# Lab notebook: a nanobody against an archaeal winged helix-turn-helix domain

The target is the ArnR1-like winged helix-turn-helix domain-containing protein from Candidatus Bathyarchaeota archaeon, possibly one domain of it. Folds of this family commonly bind DNA. The binder is a nanobody, numbered sequentially along the chain shown.

Target sequence: MGNRTKYDICFGILKAVKEGCSKPTHIMHLTNLNPNALEVYLSLLSRHGLISRKLNSRRGGPDYEITRKGKEAILRMRKVAELLPLSRSKQQTI

Starting nanobody: QVQLQESGGGLVQAGGSLRLSCAASGSTFNIKSMGWYRQAPGKQREFVAISTSDLGAEAGSVKGRFTISRDNAKNTVYLQMNSLEPEDTAVYYCNVWVSSRDYWGQGTQVTVSA

A model of the two together, with the target as the first chain:
């Protein structure tokens, strides 16, 4: 019963990327997602312009960076939580 | 270059605790994440815990028993390991992500006896 909503998952990914976690495996570990789920959410967030996908030619795979729109989304999500604190527990971590 | 100094490994009885430390030195500007992986004999290296400056997570298999923490000023990451079990026996490796590169420690042996 403690499953996260899609909103919670997206918020966690945005925070991780804002912290500078550009590498998908690091994002996966911070957000406790399986690889298929991670791909779905990264694609979703990228399509809506909240993160940007960049090819890392040295490492040979995608890196992700937070966009201005993504930072704004984080700010607004935090404000909603402050105004309407729901019981997601103190783990407000990932 | 980044140098990693790990400490805190050793032999402990089941149910006991250990605290691992890993200090990063050298070109440590903008460390993005620090973390711990482990490798038991005959198994692949597996994720244990990761921390950024503000966020942290532990693998499901150790959640509730292991806690990662980080001293950003000292570029040091810690792994508090409680309620240790023989299955936690492994070489534990420190990992640091900086400037889009992974750096790895030499590893420290943790052995949990029944």
């Amino acid at each position: 019963m403690g499953n996260r909503t899609k909103y919670d998952i997206c918020f966690g990914i945005l925070k991780a990327v804002k912290e500078g976690c550009s590498k998908p495996t690091h994002i996966m570990h911070l957000t406790n997602l399986n690889p298929n789920a991670l791909e779905v959410y990264l694609s979703l967030l990228s399509r809506h312009g909240l993160i940007s996908r960049k090819l890392n030619s040295r490492r040979g795979g995608p890196d992700y960076e937070i966009t201005r729109k993504g930072k704004e989304a984080i700010l607004r999500m935090r404000k909603v939580a402050e105004l309407l604190p729901l019981s997601r527990s103190k783990q407000q971590t990932i | 270059q980044v140098q990693l100094q790990e400490s805190g490994g050793g032999l402990v009885q089941a149910g006991g605790s250990l605290r691992l430390s890993c200090a990063a030195s050298g070109s440590t500007f903008n460390i993005k994440s620090m973390g711990w992986y482990r490798q038991a004999p005959g198994k692949q290296r597996e994720f244990v815990a990761i921390s950024t400056s503000d966020l942290g997570a532990e693998a499901g298999s150790v959640k509730g028993r292991f806690t990662i923490s980080r001293d950003n000023a000292k570029n040091t990451v810690y792994l508090q390991m409680n309620s240790l079990e023989p299955e936690d026996t492994a070489v534990y490796y420190c990992n640091v992500w900086v400037s889009s590169r992974d750096y790895w420690g030499q590893g420290t042996q943790v052995t949990v006896s029944a």

The site combines helix residues Lys15, Ala16, Glu19, His26, His29 and Leu30, strand residue Asn56, and loop residues Gly20, Cys21, Ser22, Lys23 and Arg58. It is greasy around Leu30, aromatic at the histidines, and charged at Glu19 and Lys23.

In the starting nanobody, CDR2 covers the helices: Ile50 packs against target His26, His29 and Leu30, Leu55 against Lys15, Ala16 and Glu19, and Thr52 hydrogen-bonds to Glu19. In CDR3, Trp97 lies against target Lys23 and His26, and Asp102 forms a salt bridge with Lys23.

Every structure and ranking below is computed by a model; nothing has been measured. Each variant is compared with the baseline, the best-ranked design so far, and replaces it only if it ranks better.

## Isoleucine 50 to aspartate, glycine 56 to valine

The variant with Asp50 and Val56 is predicted to bind far worse. Both positions are in CDR2. Ile50 packs on target His26, His29 and Leu30, while Gly56 only grazes Leu30 and Ile94. The model finds no reliable placement for the variant, so its new contacts cannot be read. Putting a charge where a greasy side chain met Leu30 is a likely problem, though Val56 may contribute.

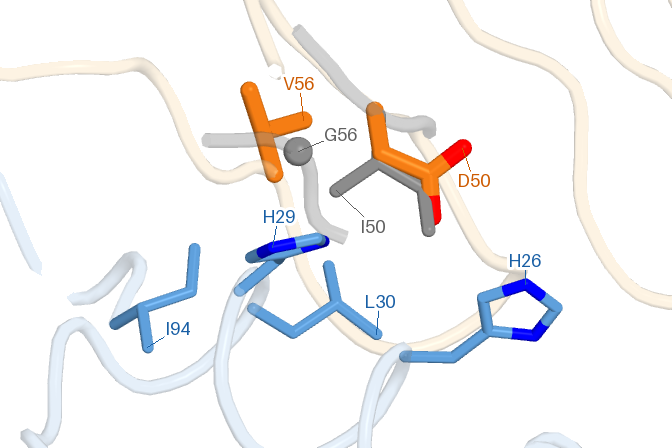
Isoleucine 50 to aspartate and glycine 56 to valine, laid onto the earlier pose near target His26, His29, Leu30 and Ile94, with old side chains gray, new ones orange and target residues blue. Dashes in these pictures mark polar contacts in a single prediction; a bond that most other predictions lack is treated as absent in the text.

## Lysine 32 to glutamate, alanine 57 to glycine

Glu32 and Gly57 together are predicted to strongly destabilize the complex. In the baseline, CDR1 Lys32 rests on target Gly20 and CDR2 Ala57 on Leu30. The first substitution reverses a charge beside Gly20, the neighbor of acidic Glu19, which may be unfavorable; the second removes a small greasy contact. With no trustworthy pose, the two effects cannot be separated.

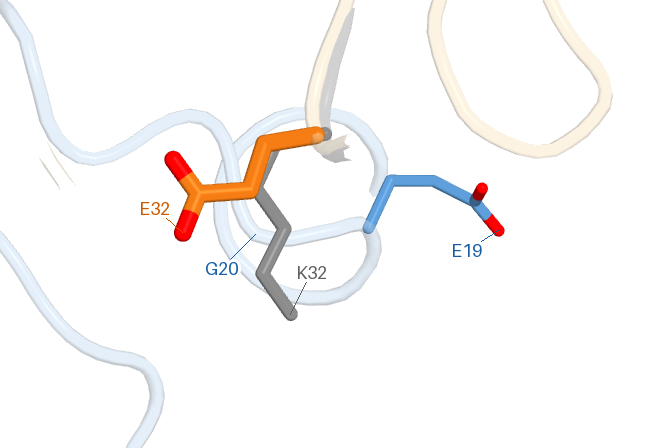
Lysine 32 to glutamate, laid onto the earlier pose beside target Glu19 and Gly20.

## Serine 33 to arginine, leucine 55 to serine

This pair, Arg33 in CDR1 and Ser55 in CDR2, ranks far worse. Ser33 has only a slight touch on target His26, but Leu55 packs against Lys15, Ala16 and Glu19. Serine is smaller and more polar than leucine, so lost packing is a plausible reason. The bulky, charged Arg33 could matter too, and the variant's position is too uncertain to decide.

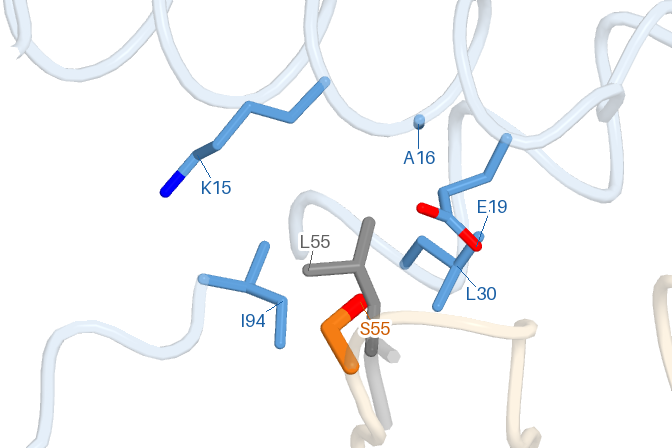
Leucine 55 to serine, laid onto the earlier pose near target Lys15, Ala16, Glu19, Leu30 and Ile94.

## Threonine 52 to leucine, glycine 56 to proline

Leu52 with Pro56 is predicted to be strongly deleterious. Baseline Thr52 both packs on target Glu19 and hydrogen-bonds to it; leucine's side chain cannot make that bond, which probably hurts. Gly56 makes only light contact, but proline is a rigid replacement. The model does not place this variant dependably.

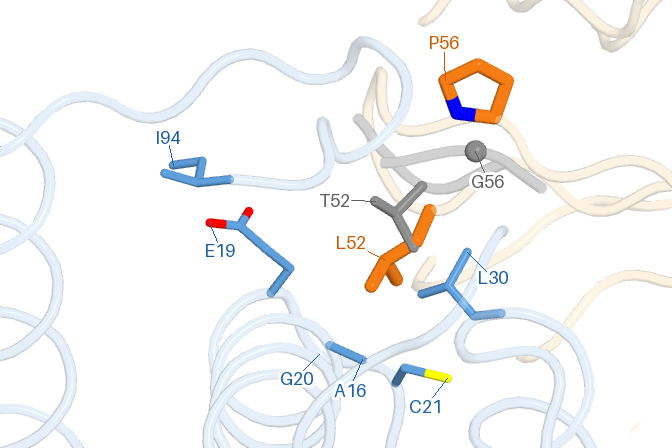
Threonine 52 to leucine and glycine 56 to proline, near target Ala16, Glu19, Gly20, Cys21, Leu30 and Ile94.

## Serine 33 to threonine, arginine 101 to glutamine

Thr33 and Gln101 are together predicted to bind better, and both are carried into the new baseline. Thr33 packs on target Cys21, where Ser33 only brushed His26. In CDR3, Arg101 had no steady partner; Gln101 packs on target Arg58. Removing a positive charge near Arg58 may help. Elsewhere, Trp97 gains a hydrogen bond to Ser22, and the backbone of Ser100 one to Asn56.

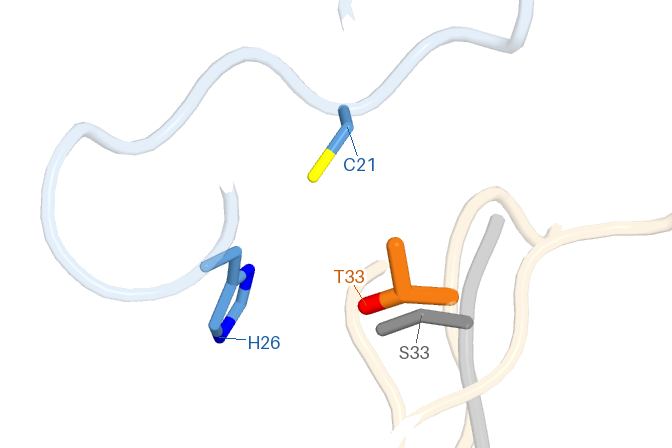
Serine 33 to threonine, near target Cys21 and His26.

## Isoleucine 50 to glycine, aspartate 54 to asparagine

The variant with Gly50 and Asn54 ranks worse. Asn54 removes a like-charge clash with target Glu19 and hydrogen-bonds to it through both side chain and backbone. Gly50, however, keeps only a faint touch on Leu30 and gives up the packing on His26 and His29. That loss of greasy surface may outweigh the gain at 54, but the pair was not separated.

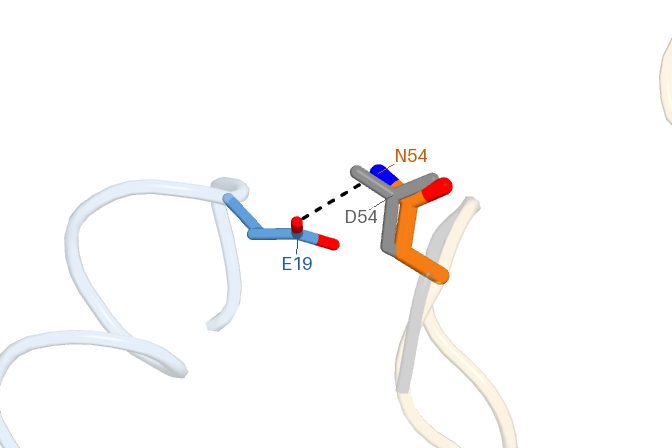
Aspartate 54 to asparagine, near target Glu19.

## Aspartate 54 to tyrosine, serine 100 to lysine

Tyr54 and Lys100 are predicted to stabilize the complex, and both join the baseline. Tyr54 still packs on target Glu19, now without the like charge, and its backbone bonds to Glu19 and to the backbone of Ile94. Lys100 keeps the backbone bond to Asn56 and trades a hydrogen bond to Asp63 for a salt bridge with Glu65. Better charge matching is a reasonable inference at both positions. Gln101 also gains a hydrogen bond to Arg58.

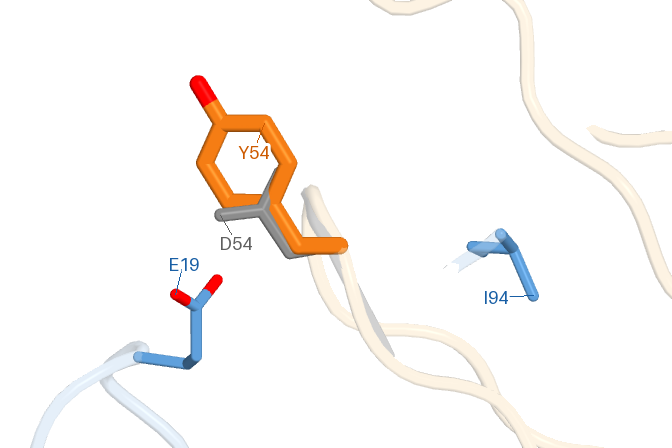
Aspartate 54 to tyrosine, near target Glu19 and Ile94.

## Tyrosine 54 to leucine, glycine 56 to leucine, lysine 100 to arginine

This triple variant is predicted to bind far worse. Leu54 keeps its contacts with target Glu19 but loses the backbone link to Ile94; Leu56 loses one to Gln92 and only skims Leu30, Gln91 and Thr93. Arg100 preserves both of Lys100's contacts. Two lost backbone bonds may contribute, yet they seem a thin explanation for so large a drop.

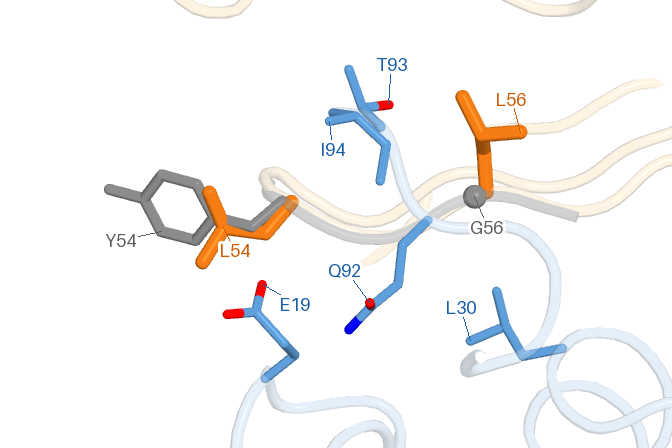
Tyrosine 54 to leucine and glycine 56 to leucine, near target Glu19, Leu30, Gln92, Thr93 and Ile94.

## Tyrosine 54 to histidine, glutamine 101 to glutamate, aspartate 102 to tyrosine

His54, Glu101 and Tyr102 together are predicted to be strongly deleterious. His54 still engages target Glu19, and Tyr102 packs on and hydrogen-bonds to Lys23 and His26. But Tyr102 cannot replace Asp102's salt bridge with Lys23, a likely cost. Glu101 barely reaches Arg58 despite its opposite charge, and Ile50 loses its packing on His29.

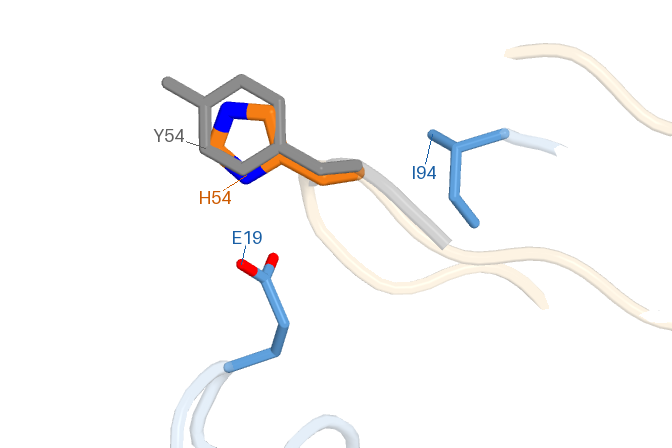
Tyrosine 54 to histidine, near target Glu19 and Ile94.

## Serine 51 to tryptophan, serine 53 to methionine, tryptophan 97 to glutamine

The variant carrying Trp51, Met53 and Gln97 ranks far worse. Ser51 and Ser53 make only marginal contacts, so there is little to lose there, though the larger replacements may crowd CDR2. Trp97 packs on target Lys23 and His26 and hydrogen-bonds to Ser22; glutamine has no aromatic ring to offer. The predicted pose is too unsure to apportion blame.

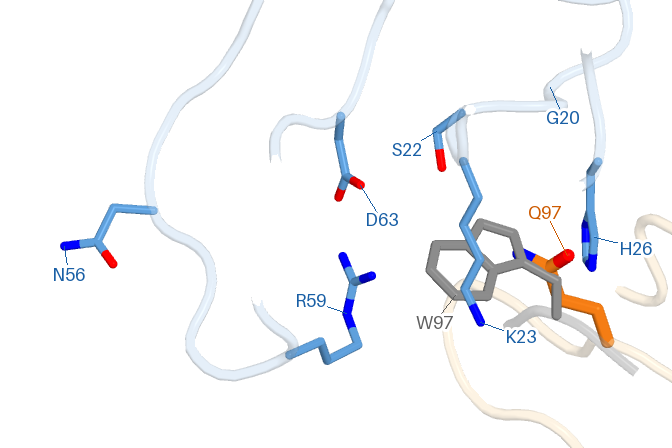
Tryptophan 97 to glutamine, near target Gly20, Ser22, Lys23, His26, Asn56, Arg59 and Asp63.

## Tyrosine 54 to leucine, glycine 56 to leucine, serine 99 to asparagine

Leu54 and Leu56, now alongside Asn99, are predicted to bind worse. Leu54 packs on target Glu19 but loses its backbone bonds to Glu19 and Ile94, and Leu56 again loses the one to Gln92. Asn99 drops the backbone bond Ser99 made to Arg58. Fewer polar links plausibly weaken the fit, despite Ser53 gaining a bond to Glu19 and Trp97 packing on Arg59.

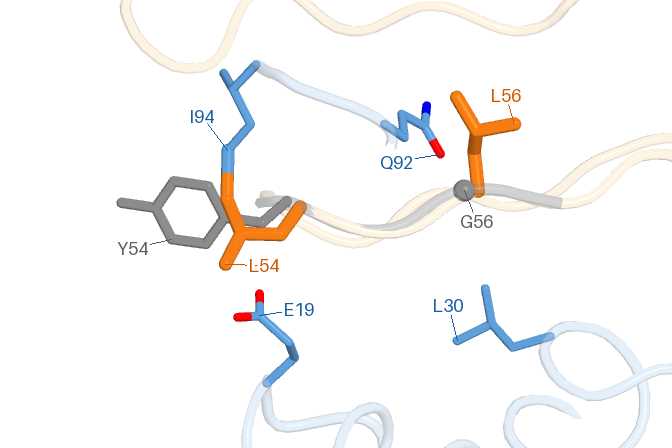
Tyrosine 54 to leucine and glycine 56 to leucine, near target Glu19, Leu30, Gln92 and Ile94.

## Tyrosine 54 to aspartate, leucine 55 to isoleucine

Asp54 with Ile55 is predicted to destabilize the complex strongly. Asp54 restores a like charge beside target Glu19 and loses Tyr54's backbone bonds, so repulsion is a likely factor. Ile55 still packs on Lys15 and Glu19 but no longer on Leu30. Their separate shares remain unknown.

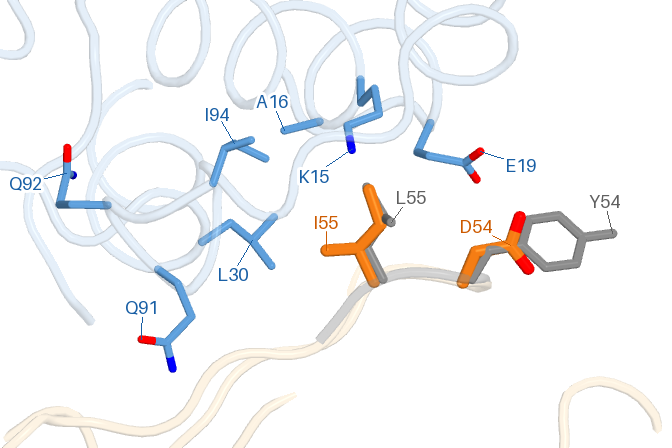
Leucine 55 to isoleucine and tyrosine 54 to aspartate, near target Lys15, Ala16, Glu19, Leu30, Gln91, Gln92 and Ile94.

## Threonine 33 to serine, lysine 100 to arginine

Ser33 and Arg100 rank worse together. Ser33 exchanges packing on target Cys21 for a hydrogen bond to His26. Arg100 shifts its salt bridge from Glu65 to Asp63 and loses the backbone bond to Asn56, while Leu55 loses contact with Leu30. Charge is conserved at 100, so the reduced packing is the likelier, but unproven, reason.

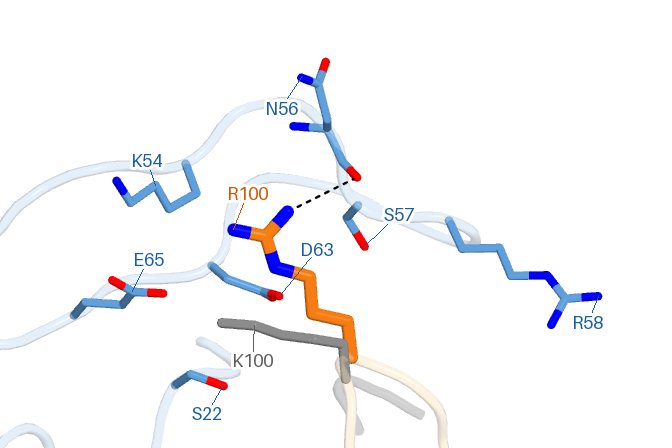
Lysine 100 to arginine, near target Ser22, Lys54, Asn56, Ser57, Arg58, Asp63 and Glu65.

## Threonine 52 to tyrosine, tyrosine 54 to aspartate

This pair is predicted to bind far worse, even though Tyr52 gains contacts: it packs on target Glu19, Gly20, Cys21 and Leu30 and its side chain bonds to the backbone of the first three. Asp54 has no steady partner. The whole pose shifts, and Lys32 leaves Gly20 while Leu55 leaves Lys15. The larger Tyr52 may force that movement, at the neighbors' expense.

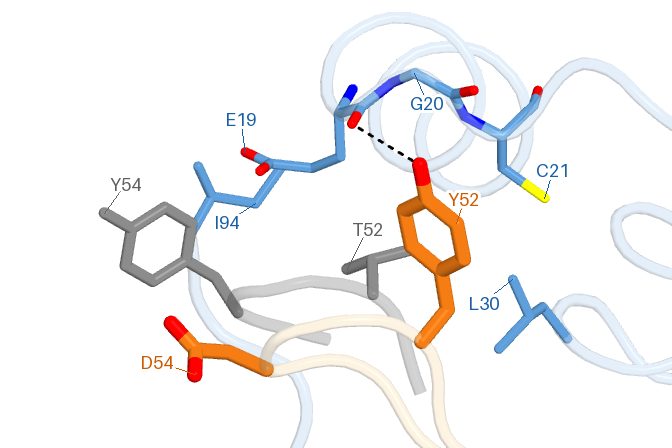
Threonine 52 to tyrosine and tyrosine 54 to aspartate, near target Glu19, Gly20, Cys21, Leu30 and Ile94.

## Threonine 52 to asparagine, serine 53 to arginine

Asn52 and Arg53 are predicted to be strongly deleterious as a pair. Thr52 packs on and bonds to target Glu19, whereas Ser53 only grazes Glu19 and Ile94. Asparagine is polar and arginine could in principle attract Glu19, so simple chemistry does not explain the drop. Nor do the contacts, since the modelled placement is unreliable.

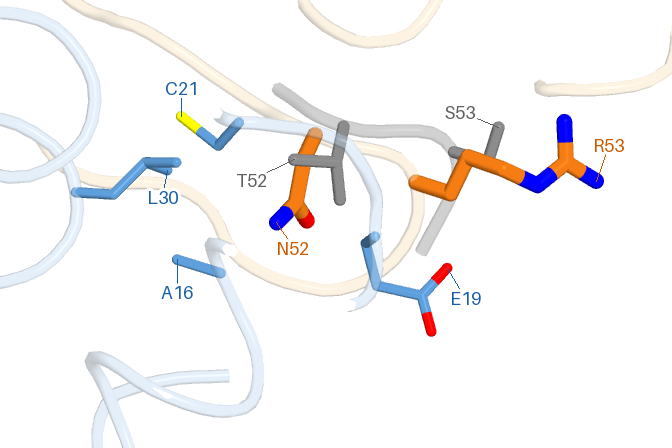
Threonine 52 to asparagine and serine 53 to arginine, near target Ala16, Glu19, Cys21 and Leu30.

## Tryptophan 97 to threonine, aspartate 102 to tryptophan

Thr97 and Trp102 together rank far worse. The first substitution removes an aromatic ring from target Lys23 and His26; the second removes the negative charge that pairs with Lys23. Either loss could plausibly hurt. The model offers no dependable pose from which to tell them apart.

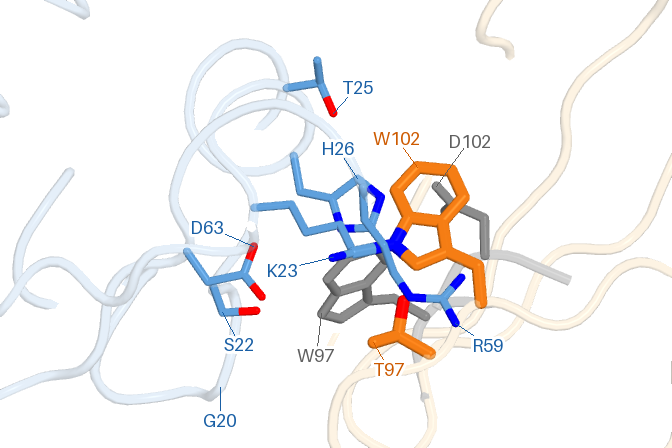
Tryptophan 97 to threonine and aspartate 102 to tryptophan, near target Gly20, Ser22, Lys23, Thr25, His26, Arg59 and Asp63.

## Serine 53 to phenylalanine, leucine 55 to phenylalanine, alanine 57 to leucine

The variant with Phe53, Phe55 and Leu57 is predicted to bind far worse. Leu55 already packs on target Lys15, Glu19 and Leu30, and Ala57 on Leu30. All three replacements are greasy but larger, so crowding is a fair inference. With the pose unresolved, no single one can be blamed.

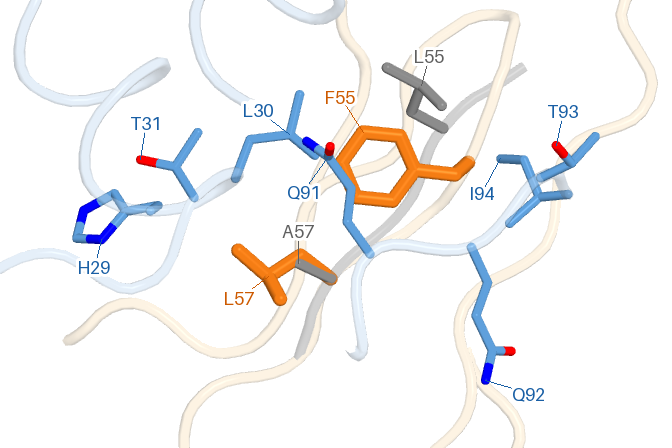
Leucine 55 to phenylalanine and alanine 57 to leucine, laid onto the earlier pose near target His29, Leu30, Thr31, Gln91, Gln92, Thr93 and Ile94.

## Serine 51 to valine, alanine 57 to glycine

Val51 and Gly57 are predicted to be deleterious together. Ser51's slight touch on target Ile94 disappears, Gly57 barely meets Leu30 where Ala57 packed, and Tyr54 loses its backbone bond to Ile94. Glycine's missing side chain probably accounts for the thinner contact at 57, though not necessarily for the whole result.

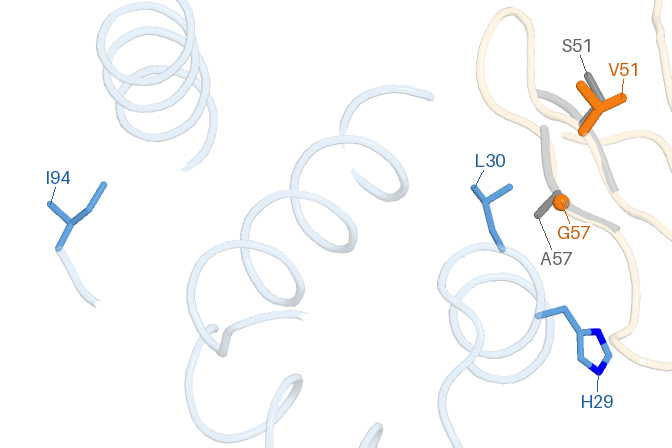
Alanine 57 to glycine and serine 51 to valine, near target His29, Leu30 and Ile94.

## Serine 53 to threonine, tryptophan 97 to histidine, serine 99 to asparagine

Thr53, His97 and Asn99 are predicted to bind better as a set, and all three enter the baseline. Thr53 gains a backbone bond to target Glu19. His97 keeps an aromatic ring against His26 but gives up Trp97's contacts with Ser22 and Lys23. Asn99 only brushes Arg58, and Lys100 loses its salt bridge with Glu65. On balance, the contacts do not explain the improvement.

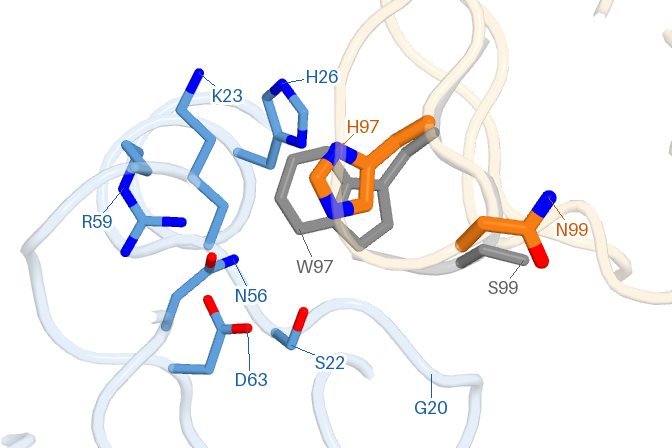
Tryptophan 97 to histidine and serine 99 to asparagine, near target Gly20, Ser22, Lys23, His26, Asn56, Arg59 and Asp63.

## The final design

This last baseline is the overall best, and is predicted to bind far better than the starting nanobody. It carries Thr33, Thr53, Tyr54, His97, Asn99, Lys100 and Gln101.

Final nanobody: QVQLQESGGGLVQAGGSLRLSCAASGSTFNIKTMGWYRQAPGKQREFVAISTTYLGAEAGSVKGRFTISRDNAKNTVYLQMNSLEPEDTAVYYCNVHVNKQDYWGQGTQVTVSA

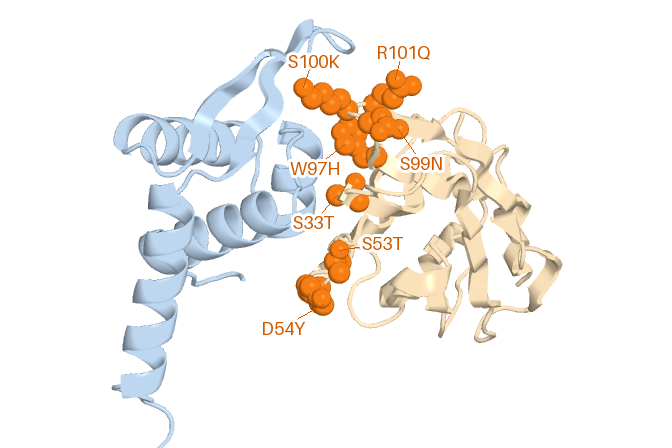
The whole final complex, with the target pale blue, the binder pale orange and the side chains that differ from the start shown as orange spheres.

## What this target wants from a binder

The predictions favor a CDR2 that fits closely over the target's helices. Ile50 and Leu55 supply greasy packing around His26, His29 and Leu30; polar, charged or missing side chains at 50, and serine, isoleucine or phenylalanine at 55, all appear in variants that rank worse. Ala57 suits a small space beside Leu30, with both glycine and leucine found in losing combinations. Gly56 is best left alone.

Facing Glu19, threonine at 52 outlasts leucine, asparagine and tyrosine. Small, polar Thr53 appears in the best design, while methionine, arginine and phenylalanine appear in poor ones. Tyrosine is the favored residue at 54, and aspartate there risks repulsion.

In CDR1, the predictions favor keeping Lys32 by Gly20 and threonine at 33. In CDR3, they favor an aromatic ring at 97 against His26, glutamine at 101 for Arg58, and a negative charge at 102 for Lys23. Lys100 is favored over arginine, but its salt bridge with Glu65 seems dispensable, because the best design lacks it.

The main things to avoid are a negative charge beside Glu19, lost packing near Leu30, and bulk in the tight parts of CDR2. Nearly every lesson keeps some doubt, since every variant combined substitutions and none isolates a single one.